# An antibody Fv against a PTS EIIA type-4 domain

Target, a PTS EIIA type-4 domain-containing protein from a Gemmatimonadaceae bacterium: MSSSEAEEGIAGIVCGHGTFAEGLISAVDQITGKGSILLGISNREFAGDQLEARLREELKRTGATALFTDLPAGSATIAARRILRDTQGIVLVTGTNLGLLLDFVFHSHEGVADAARQAAERGRACITVSEAL

Starting antibody Fv: VH: QVQLVQSGAEVKKPGASVKVSCKASGYNFATSITNWVRQATGQGLEWMGGMLPVIGLTGYAQKFQGRVTMTTNTAISTAYMELSSLRSEDTAVYYCVREVYFRVKRGSSSALDPWGQGTLVTVSS VL: QSVLTQPPSASGTPGQRVTISCSGSSSNIGRYAVSWYQQLPGTAPKLLIYSNSNRPSGVPDRFSGSKSGTSASLAIGGLQSEDEADYYCAAGDGSKPLKTVFGGGTRLTVL

This is the structural model for those sequences.
Amino acid sequence: MSSSEAEEGIAGIVCGHGTFAEGLISAVDQITGKGSILLGISNREFAGDQLEARLREELKRTGATALFTDLPAGSATIAARRILRDTQGIVLVTGTNLGLLLDFVFHSHEGVADAARQAAERGRACITVSEAL
Amino acid sequence: QVQLVQSGAEVKKPGASVKVSCKASGYNFATSITNWVRQATGQGLEWMGGMLPVIGLTGYAQKFQGRVTMTTNTAISTAYMELSSLRSEDTAVYYCVREVYFRVKRGSSSALDPWGQGTLVTVSS
Amino acid sequence: QSVLTQPPSASGTPGQRVTISCSGSSSNIGRYAVSWYQQLPGTAPKLLIYSNSNRPSGVPDRFSGSKSGTSASLAIGGLQSEDEADYYCAAGDGSKPLKTVFGGGTRLTVL
């Protein structure tokens, strides 16, 4: 069962290299208390189609509707795109960052496609460069 | 020490706007949600909205959507609430308050602490 | 109209135990932890209970909170004259981003 006193289910699955998913979810939780609506999966221990199978299993188990991957290509994104070909109501966001997930966890109850687009816009806006004057 | 200090009382005419400020100290303002809650005389607490400064995220109560704007200046740890098209029923004390998260075994829970001292806004003709 | 339902008033005599109820729905109390606030006359609310039943530092142990299903309760044991105040429950609500909902408040009179 899910989060602290709040019984929100898993709304999204974060998947990427190393501790990418774990690290982002821990930061989301520290800032907002909503890390529990995200499930993290590392691609570290999966080969071939094993990652796709695991993602399909967790989507079915949790009812999550959003997939967040670290890069626009790579094993997690390939697996996610294969899932999109035959699974209705799922959206994929690639290039995931902390600002993106912070926005998503507050909009997860709005239509998943709109929530993902808004989260991606916010995530892009959080990437800035400042230089000495 | 953690505290929120608000701007002083305001008297406004119907149709005007008001902007209340709330200066935070003693905590990381940019990564904390600030809520605005109002209370008309003799009435209960009414949530107006909240904001997470670090990403510019806002959420407004439906009742105030279109009339309220919540902004921040993180360089000076200050939150602002602007309410437009004022009516006599907007006469109230307006509070800013930090949302605090407490770690629990299955994630976290939140509460509102500390509260600002409140800003009385009076709308009269 | 408040989203969470509280009795508008409560009373007791010094030394008695008083309870204040708070009723919500699956979108708020059923999902999110309950907090309670004490508001003394002419002052801002003060956090009294968080995470359903926890007391912040400085709050006497005669204040206790509980939650069951979509309802919560504040109990004040050993009632004292300084407990005369307005009491509010609150919880998050999943219907909008960042949303907090409050009870209508209970005015406690110490007789």

The site spans the target's acidic Glu5–Glu8 loop, the Asp29–Lys34 stretch, a helical face bearing Leu102, Asp103 and Phe106, and nearby His107, His109 and Arg122. Numbering is sequential along each chain. Antibody residues are labelled heavy-chain or light-chain, and their contact partners belong to the target. All structures and binding outcomes are computed rather than measured.

## Step 1

Judged against the starting design, heavy-chain L57D with light-chain R31H and L98I confers no predicted change in binding. In a different pose, heavy-chain Asp57 trades packing on Phe106 for a salt bridge with Arg122, but approaches like-charged Asp103. Light-chain His31 loses the hydrogen bond to His109, and light-chain Ile98 leaves Phe106 for Asp114 and Gln118. Gains and losses may cancel.

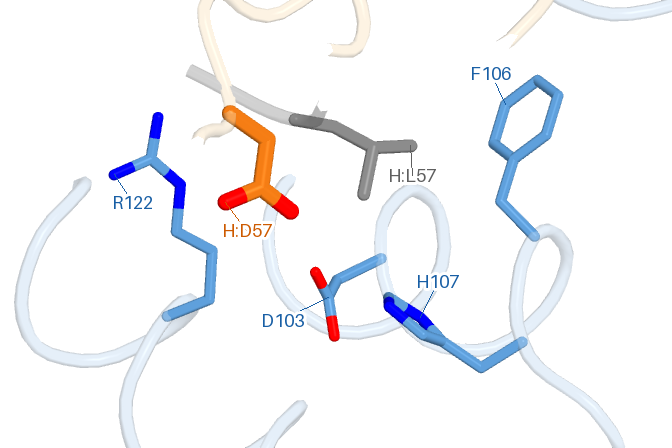
Heavy-chain L57D near target Asp103, Phe106 and Arg122, with the old side chain gray, the new one orange and target residues blue. Here and below, any dashes link polar atoms that lie close in one sampled model; the description keeps to bonds found in a majority of the models.

## Step 2

Light-chain R31I and G94K are modeled together and appear to enhance binding. Light-chain Ile31 gives up arginine's hydrogen bond to His109 and only grazes the acidic loop, while light-chain Lys94 packs against His109, which glycine hardly reached. That packing may explain the gain, though neither mutation is isolated. Both are carried forward.

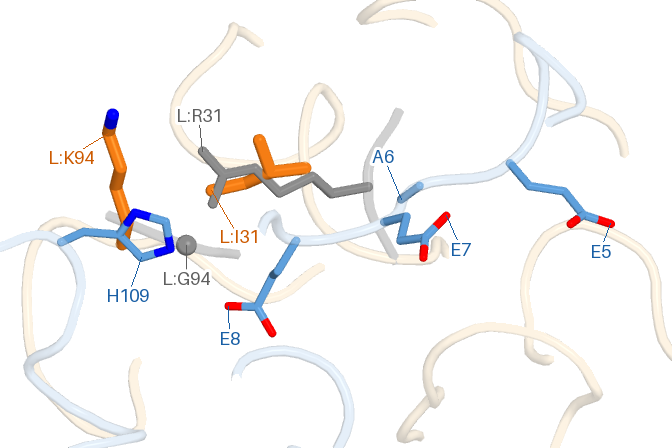
Light-chain R31I and G94K near target Ala6, Glu7, Glu8 and His109.

## Step 3

Consider heavy-chain L57E and G107Y with light-chain Y32L. Relative to the running best, predicted affinity is lowered. Heavy-chain Glu57 hydrogen-bonds to His107 but brings negative charge near Asp103, and heavy-chain Tyr107 rests on Glu5. Light-chain Leu32, lacking a hydroxyl, loses the hydrogen bond to Glu8, a plausible cost.

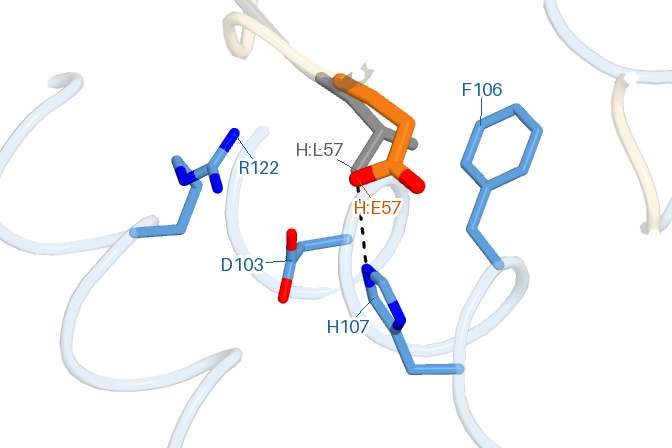
Heavy-chain L57E near target Asp103, Phe106 and His107.

## Step 4

The predicted outcome for heavy-chain Y101H with light-chain I31R is a loss. Heavy-chain His101 keeps tyrosine's hydrogen bond to the Thr32 backbone but no longer packs on target Ile31. Light-chain Arg31 bonds backbone to backbone with Glu7. Elsewhere, heavy-chain Arg106 loses a salt bridge with Glu7 and light-chain Lys94 leaves His109, so the cost may be indirect.

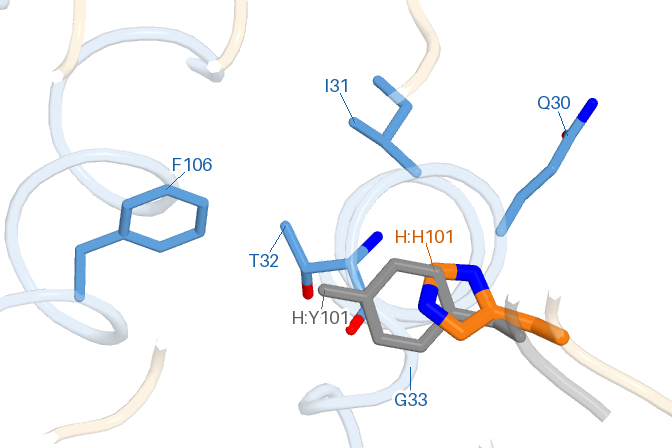
Heavy-chain Y101H beside target Ile31, Thr32 and Gly33.

## Step 5

If heavy-chain N28T and S108T and light-chain K99M are made, the antibody is expected to bind better. Heavy-chain Thr108, like serine, packs on Gly33 and hydrogen-bonds to its backbone. The other two positions make no lasting contact. Light-chain Ile31 now packs on Glu7, but the contacts hardly explain the gain. All three mutations are kept.

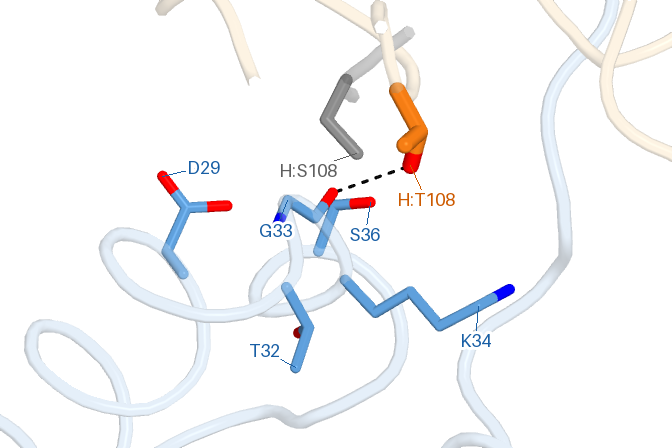
Heavy-chain S108T beside target Asp29 and Gly33.

## Step 6

Against the running best, the variant with heavy-chain I33W and V54W and light-chain G30W loses heavily on predicted affinity. The original residues just brush Phe106, Leu102 and Ala6, respectively. Three bulky indoles may not fit there, but the variant cannot be placed reliably, so the cause is uncertain.

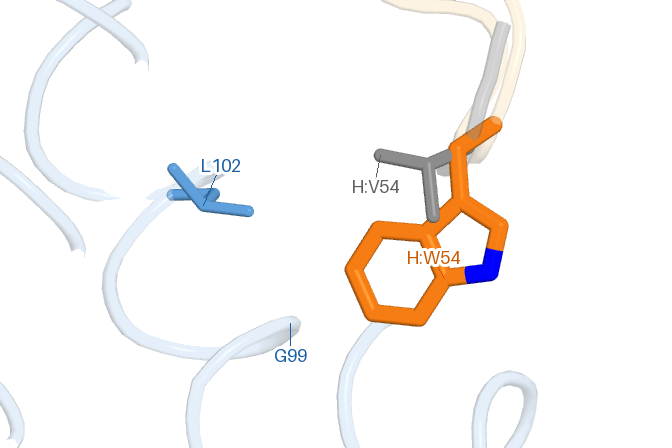
Heavy-chain V54W near target Gly99 and Leu102.

## Step 7

Heavy-chain E99L with Y101H confers improved predicted binding. The pose shifts: heavy-chain His101 hydrogen-bonds to the backbone of target Ile31 instead of Thr32, and heavy-chain Thr108 moves its hydrogen bond to Asp29. Heavy-chain position 99 makes no stable contact either way. Since Y101H also features in the loss at step 4, its effect probably depends on its companions. Both mutations join the running best.

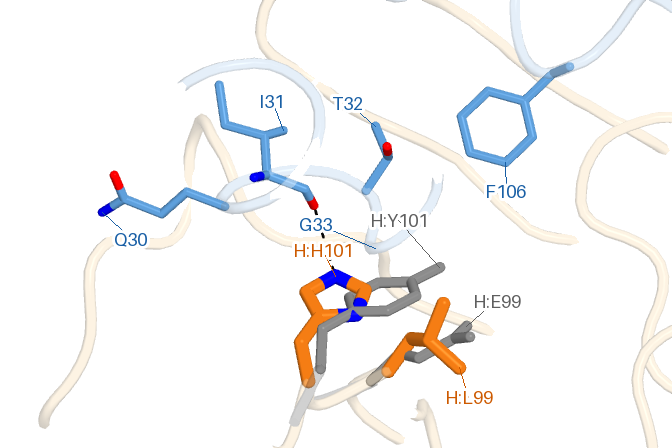
Heavy-chain Y101H and E99L near target Ile31, Thr32 and Gly33.

## Step 8

Modeled next are heavy-chain R103K and G107R, which appear to leave binding unaffected. Heavy-chain Lys103 only skims Asp29, while heavy-chain Arg107 forms a salt bridge with Glu5. The shifted pose loses backbone hydrogen bonds to Arg122 and Glu7, perhaps offsetting the new charge pair.

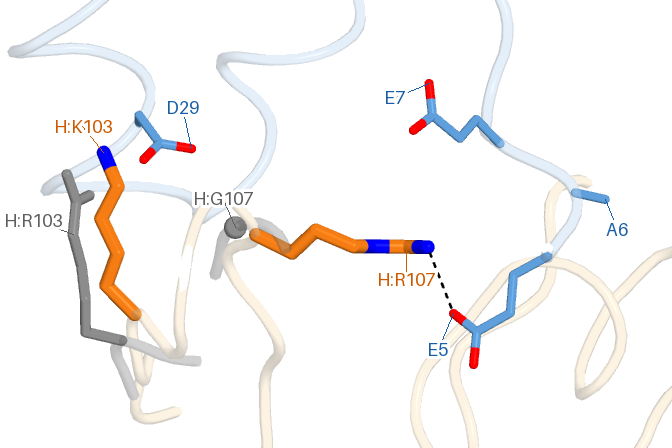
Heavy-chain G107R and R103K near target Glu5, Glu7 and Asp29.

## Step 9

Consider heavy-chain G56A and G107R with light-chain P56M. Predicted affinity is neither raised nor lowered. Heavy-chain Arg107 now pairs with Glu7, but heavy-chain Ala56 lacks glycine's backbone hydrogen bond to Arg122, possibly another even trade. Light-chain Met56 has no settled partner.

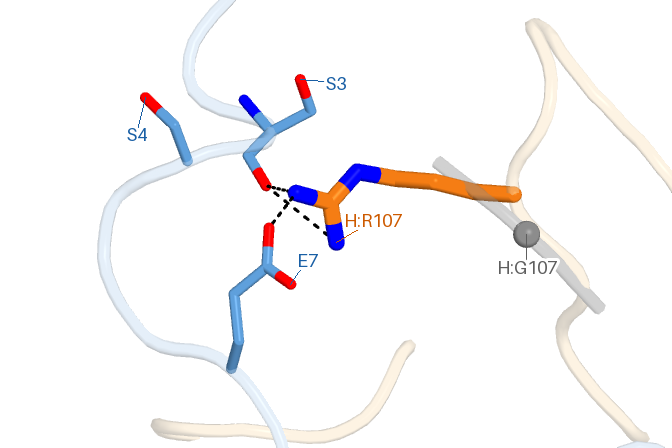
Heavy-chain G107R near target Ser4 and Glu7.

## Step 10

For heavy-chain L52F and S110N with light-chain S51N, the computed outcome is a loss. Heavy-chain Phe52 extends leucine's packing on target Ile31 to Thr32, Leu102 and Phe106, and heavy-chain Asn110 hydrogen-bonds to the Thr32 backbone. Light-chain Asn51 loses serine's bond to Glu5. The wider contact brings no net benefit, and the contacts do not clearly show why.

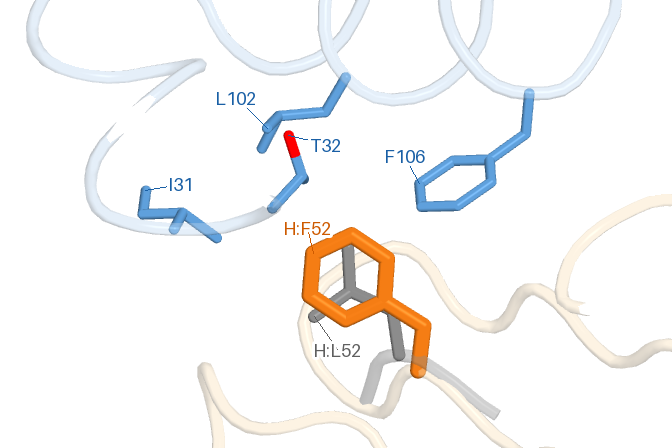
Heavy-chain L52F among target Ile31, Thr32, Leu102 and Phe106.

## Step 11

With heavy-chain S109V and light-chain G30P, the antibody is predicted to bind equally well. Heavy-chain Val109 gives up a faint touch on Glu5. Light-chain Pro30 gains a backbone hydrogen bond with Ala6, while the shifted pose drops those to Glu7 and Arg122.

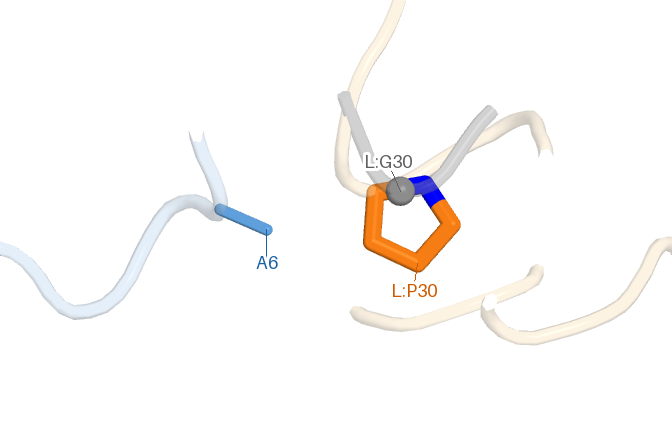
Light-chain G30P beside target Ala6, with the old binder laid onto the new pose.

## Step 12

The variant with heavy-chain T31V and light-chain L98A loses on predicted affinity. Heavy-chain Val31 grazes target Ile31, as threonine does. Light-chain Ala98 gains a backbone hydrogen bond to Lys34 but gives up leucine's packing on Phe106. Losing this hydrophobic contact is a likely cost, though the pose also shifts.

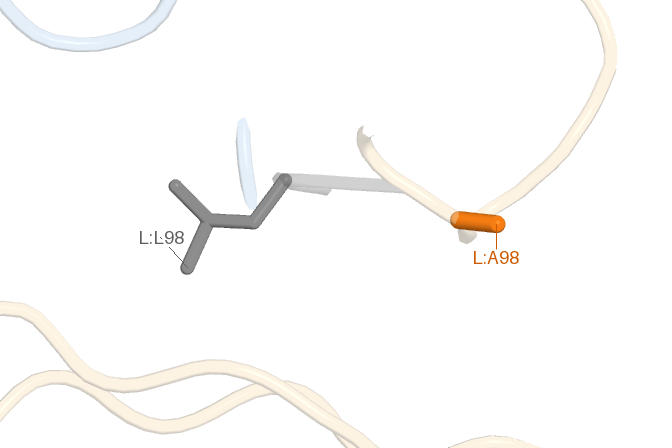
Light-chain L98A, with the old binder laid onto the new pose and no target residue close enough to draw.

## Step 13

Heavy-chain T108S with light-chain S51G confers no change in predicted binding. Heavy-chain Ser108 retains the hydrogen bond to Asp29 and the packing on Gly33, suggesting that threonine's methyl matters little. Light-chain Gly51 forfeits the bond to Glu5, so that loss alone is unlikely to explain step 10.

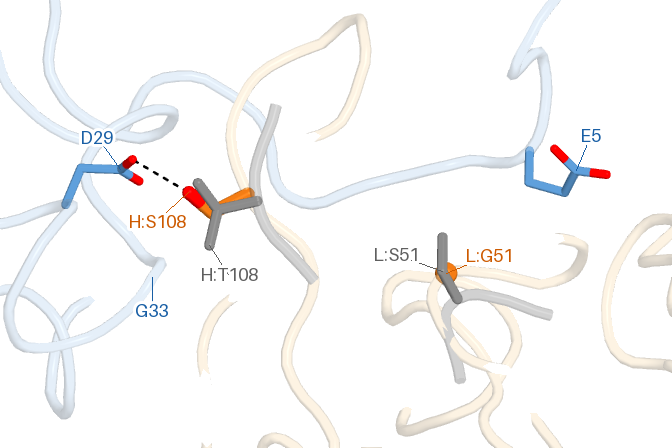
Heavy-chain T108S and light-chain S51G near target Glu5, Asp29 and Gly33.

## Step 14

Heavy-chain P53I and G107R, modeled with light-chain G92E, appear to enhance binding. Two glycines without partners give way to salt bridges, heavy-chain Arg107 with Glu7 and light-chain Glu92 with Lys34. The pose shifts, and heavy-chain Ile53 makes no persistent contact. Because G107R variants only tie in steps 8 and 9, the Lys34 bridge may make the difference, though it is not isolated. All three are carried forward.

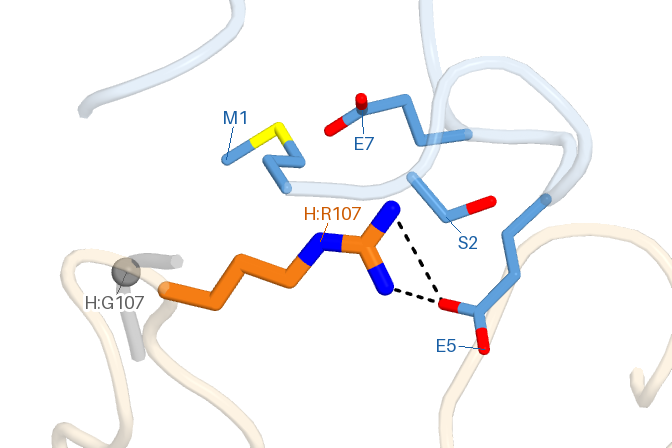
Heavy-chain G107R near target Glu5 and Glu7.

## Step 15

Consider heavy-chain R107L with light-chain Y32E and P97I. Predicted affinity is lowered. Heavy-chain Leu107 trades the Glu7 salt bridge for packing on Ser4, and light-chain Glu32 replaces a hydrogen bond to Glu8 with a like-charge encounter. Both suit an acidic loop poorly, probably outweighing the added packing of light-chain Ile97 on Phe106.

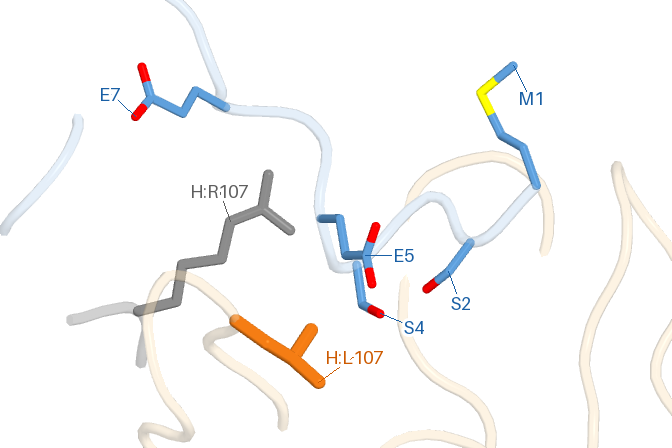
Heavy-chain R107L near target Ser4, Glu5 and Glu7.

## Step 16

The predicted outcome for heavy-chain G56A and K105R with light-chain P56M is a wash. Heavy-chain Gly56 has already lost its bond to Arg122 in step 14, and alanine is just as lightly engaged. The other two positions have no regular partner.

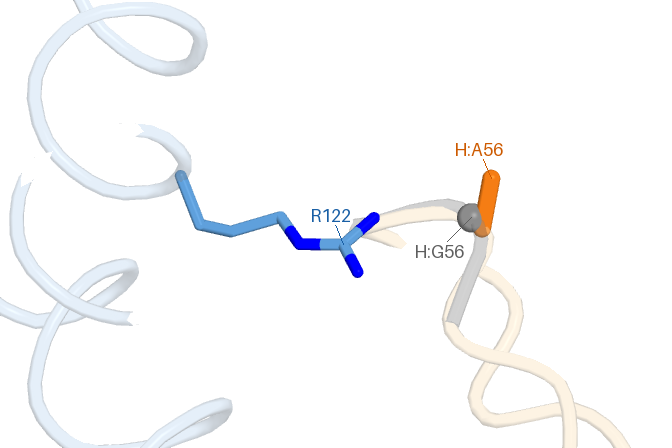
Heavy-chain G56A beside target Arg122.

## Step 17

If heavy-chain R107Y and light-chain Y32T and L98Y are made, the antibody is expected to bind far worse. Heavy-chain Tyr107 packs on Glu5 but cannot replace the Glu7 salt bridge, and the short light-chain Thr32 loses Glu8. Light-chain Tyr98 spreads over Thr32, Lys34 and Phe106, while heavy-chain Thr108 leaves Asp29 in the shifted pose. The lost polar contacts probably outweigh the new packing and a bridge from light-chain Lys94 to Glu8.

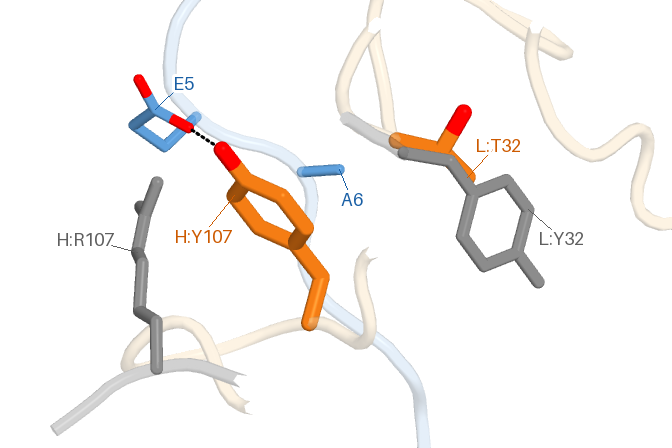
Heavy-chain R107Y and light-chain Y32T near target Glu5 and Ala6, with the old binder laid onto the new pose.

## What the target wants

The overall best design comes from step 14 and retains the mutations of steps 2, 5 and 7: VH: QVQLVQSGAEVKKPGASVKVSCKASGYTFATSITNWVRQATGQGLEWMGGMLIVIGLTGYAQKFQGRVTMTTNTAISTAYMELSSLRSEDTAVYYCVRLVHFRVKRRTSSALDPWGQGTLVTVSS VL: QSVLTQPPSASGTPGQRVTISCSGSSSNIGIYAVSWYQQLPGTAPKLLIYSNSNRPSGVPDRFSGSKSGTSASLAIGGLQSEDEADYYCAAEDKSKPLMTVFGGGTRLTVL

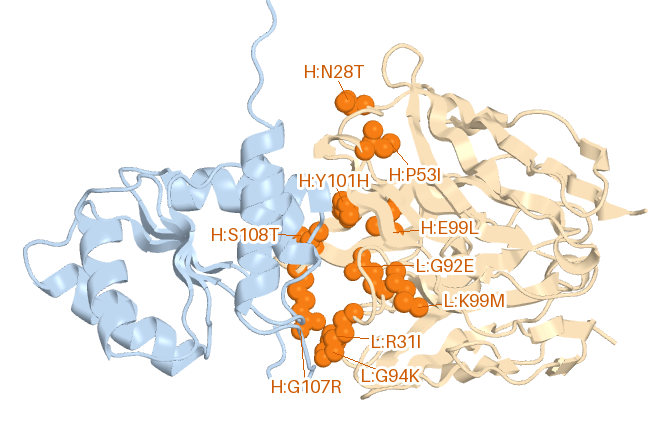
The final complex, with the target pale blue, the binder pale orange and side chains that differ from the start as orange spheres.

This design has a confidently modeled interface and is predicted to bind far better than the start. Since mutations come in groups, preferences at single positions remain inferences.

On the helical face, the predictions favor aliphatic side chains: heavy-chain Ile55 on Leu102, Asp103 and Arg122, and heavy-chain Leu57 and light-chain Leu98 on Phe106. Light-chain Pro97 and Lys94 cover His107 and His109.

Along Asp29–Lys34, they favor matched polar partners. Heavy-chain His101 bonds to the backbone, heavy-chain Arg103 and a small hydroxyl side chain at heavy-chain 108 meet Asp29, and light-chain Glu92 pairs with Lys34.

At the acidic loop, they favor heavy-chain Arg107 for Glu7 and light-chain Tyr32 for Glu8, with light-chain Ile31 packing alongside. Every variant replacing that tyrosine is predicted to bind worse, although each also puts a bulky, uncharged residue at heavy-chain 107.

The predictions argue against carboxylates near Glu8, alanine at light-chain 98, several tryptophans at once on the rim, and extra packing bought at the expense of polar contacts. Acidic residues at heavy-chain 57, close to Asp103, bring no predicted gain.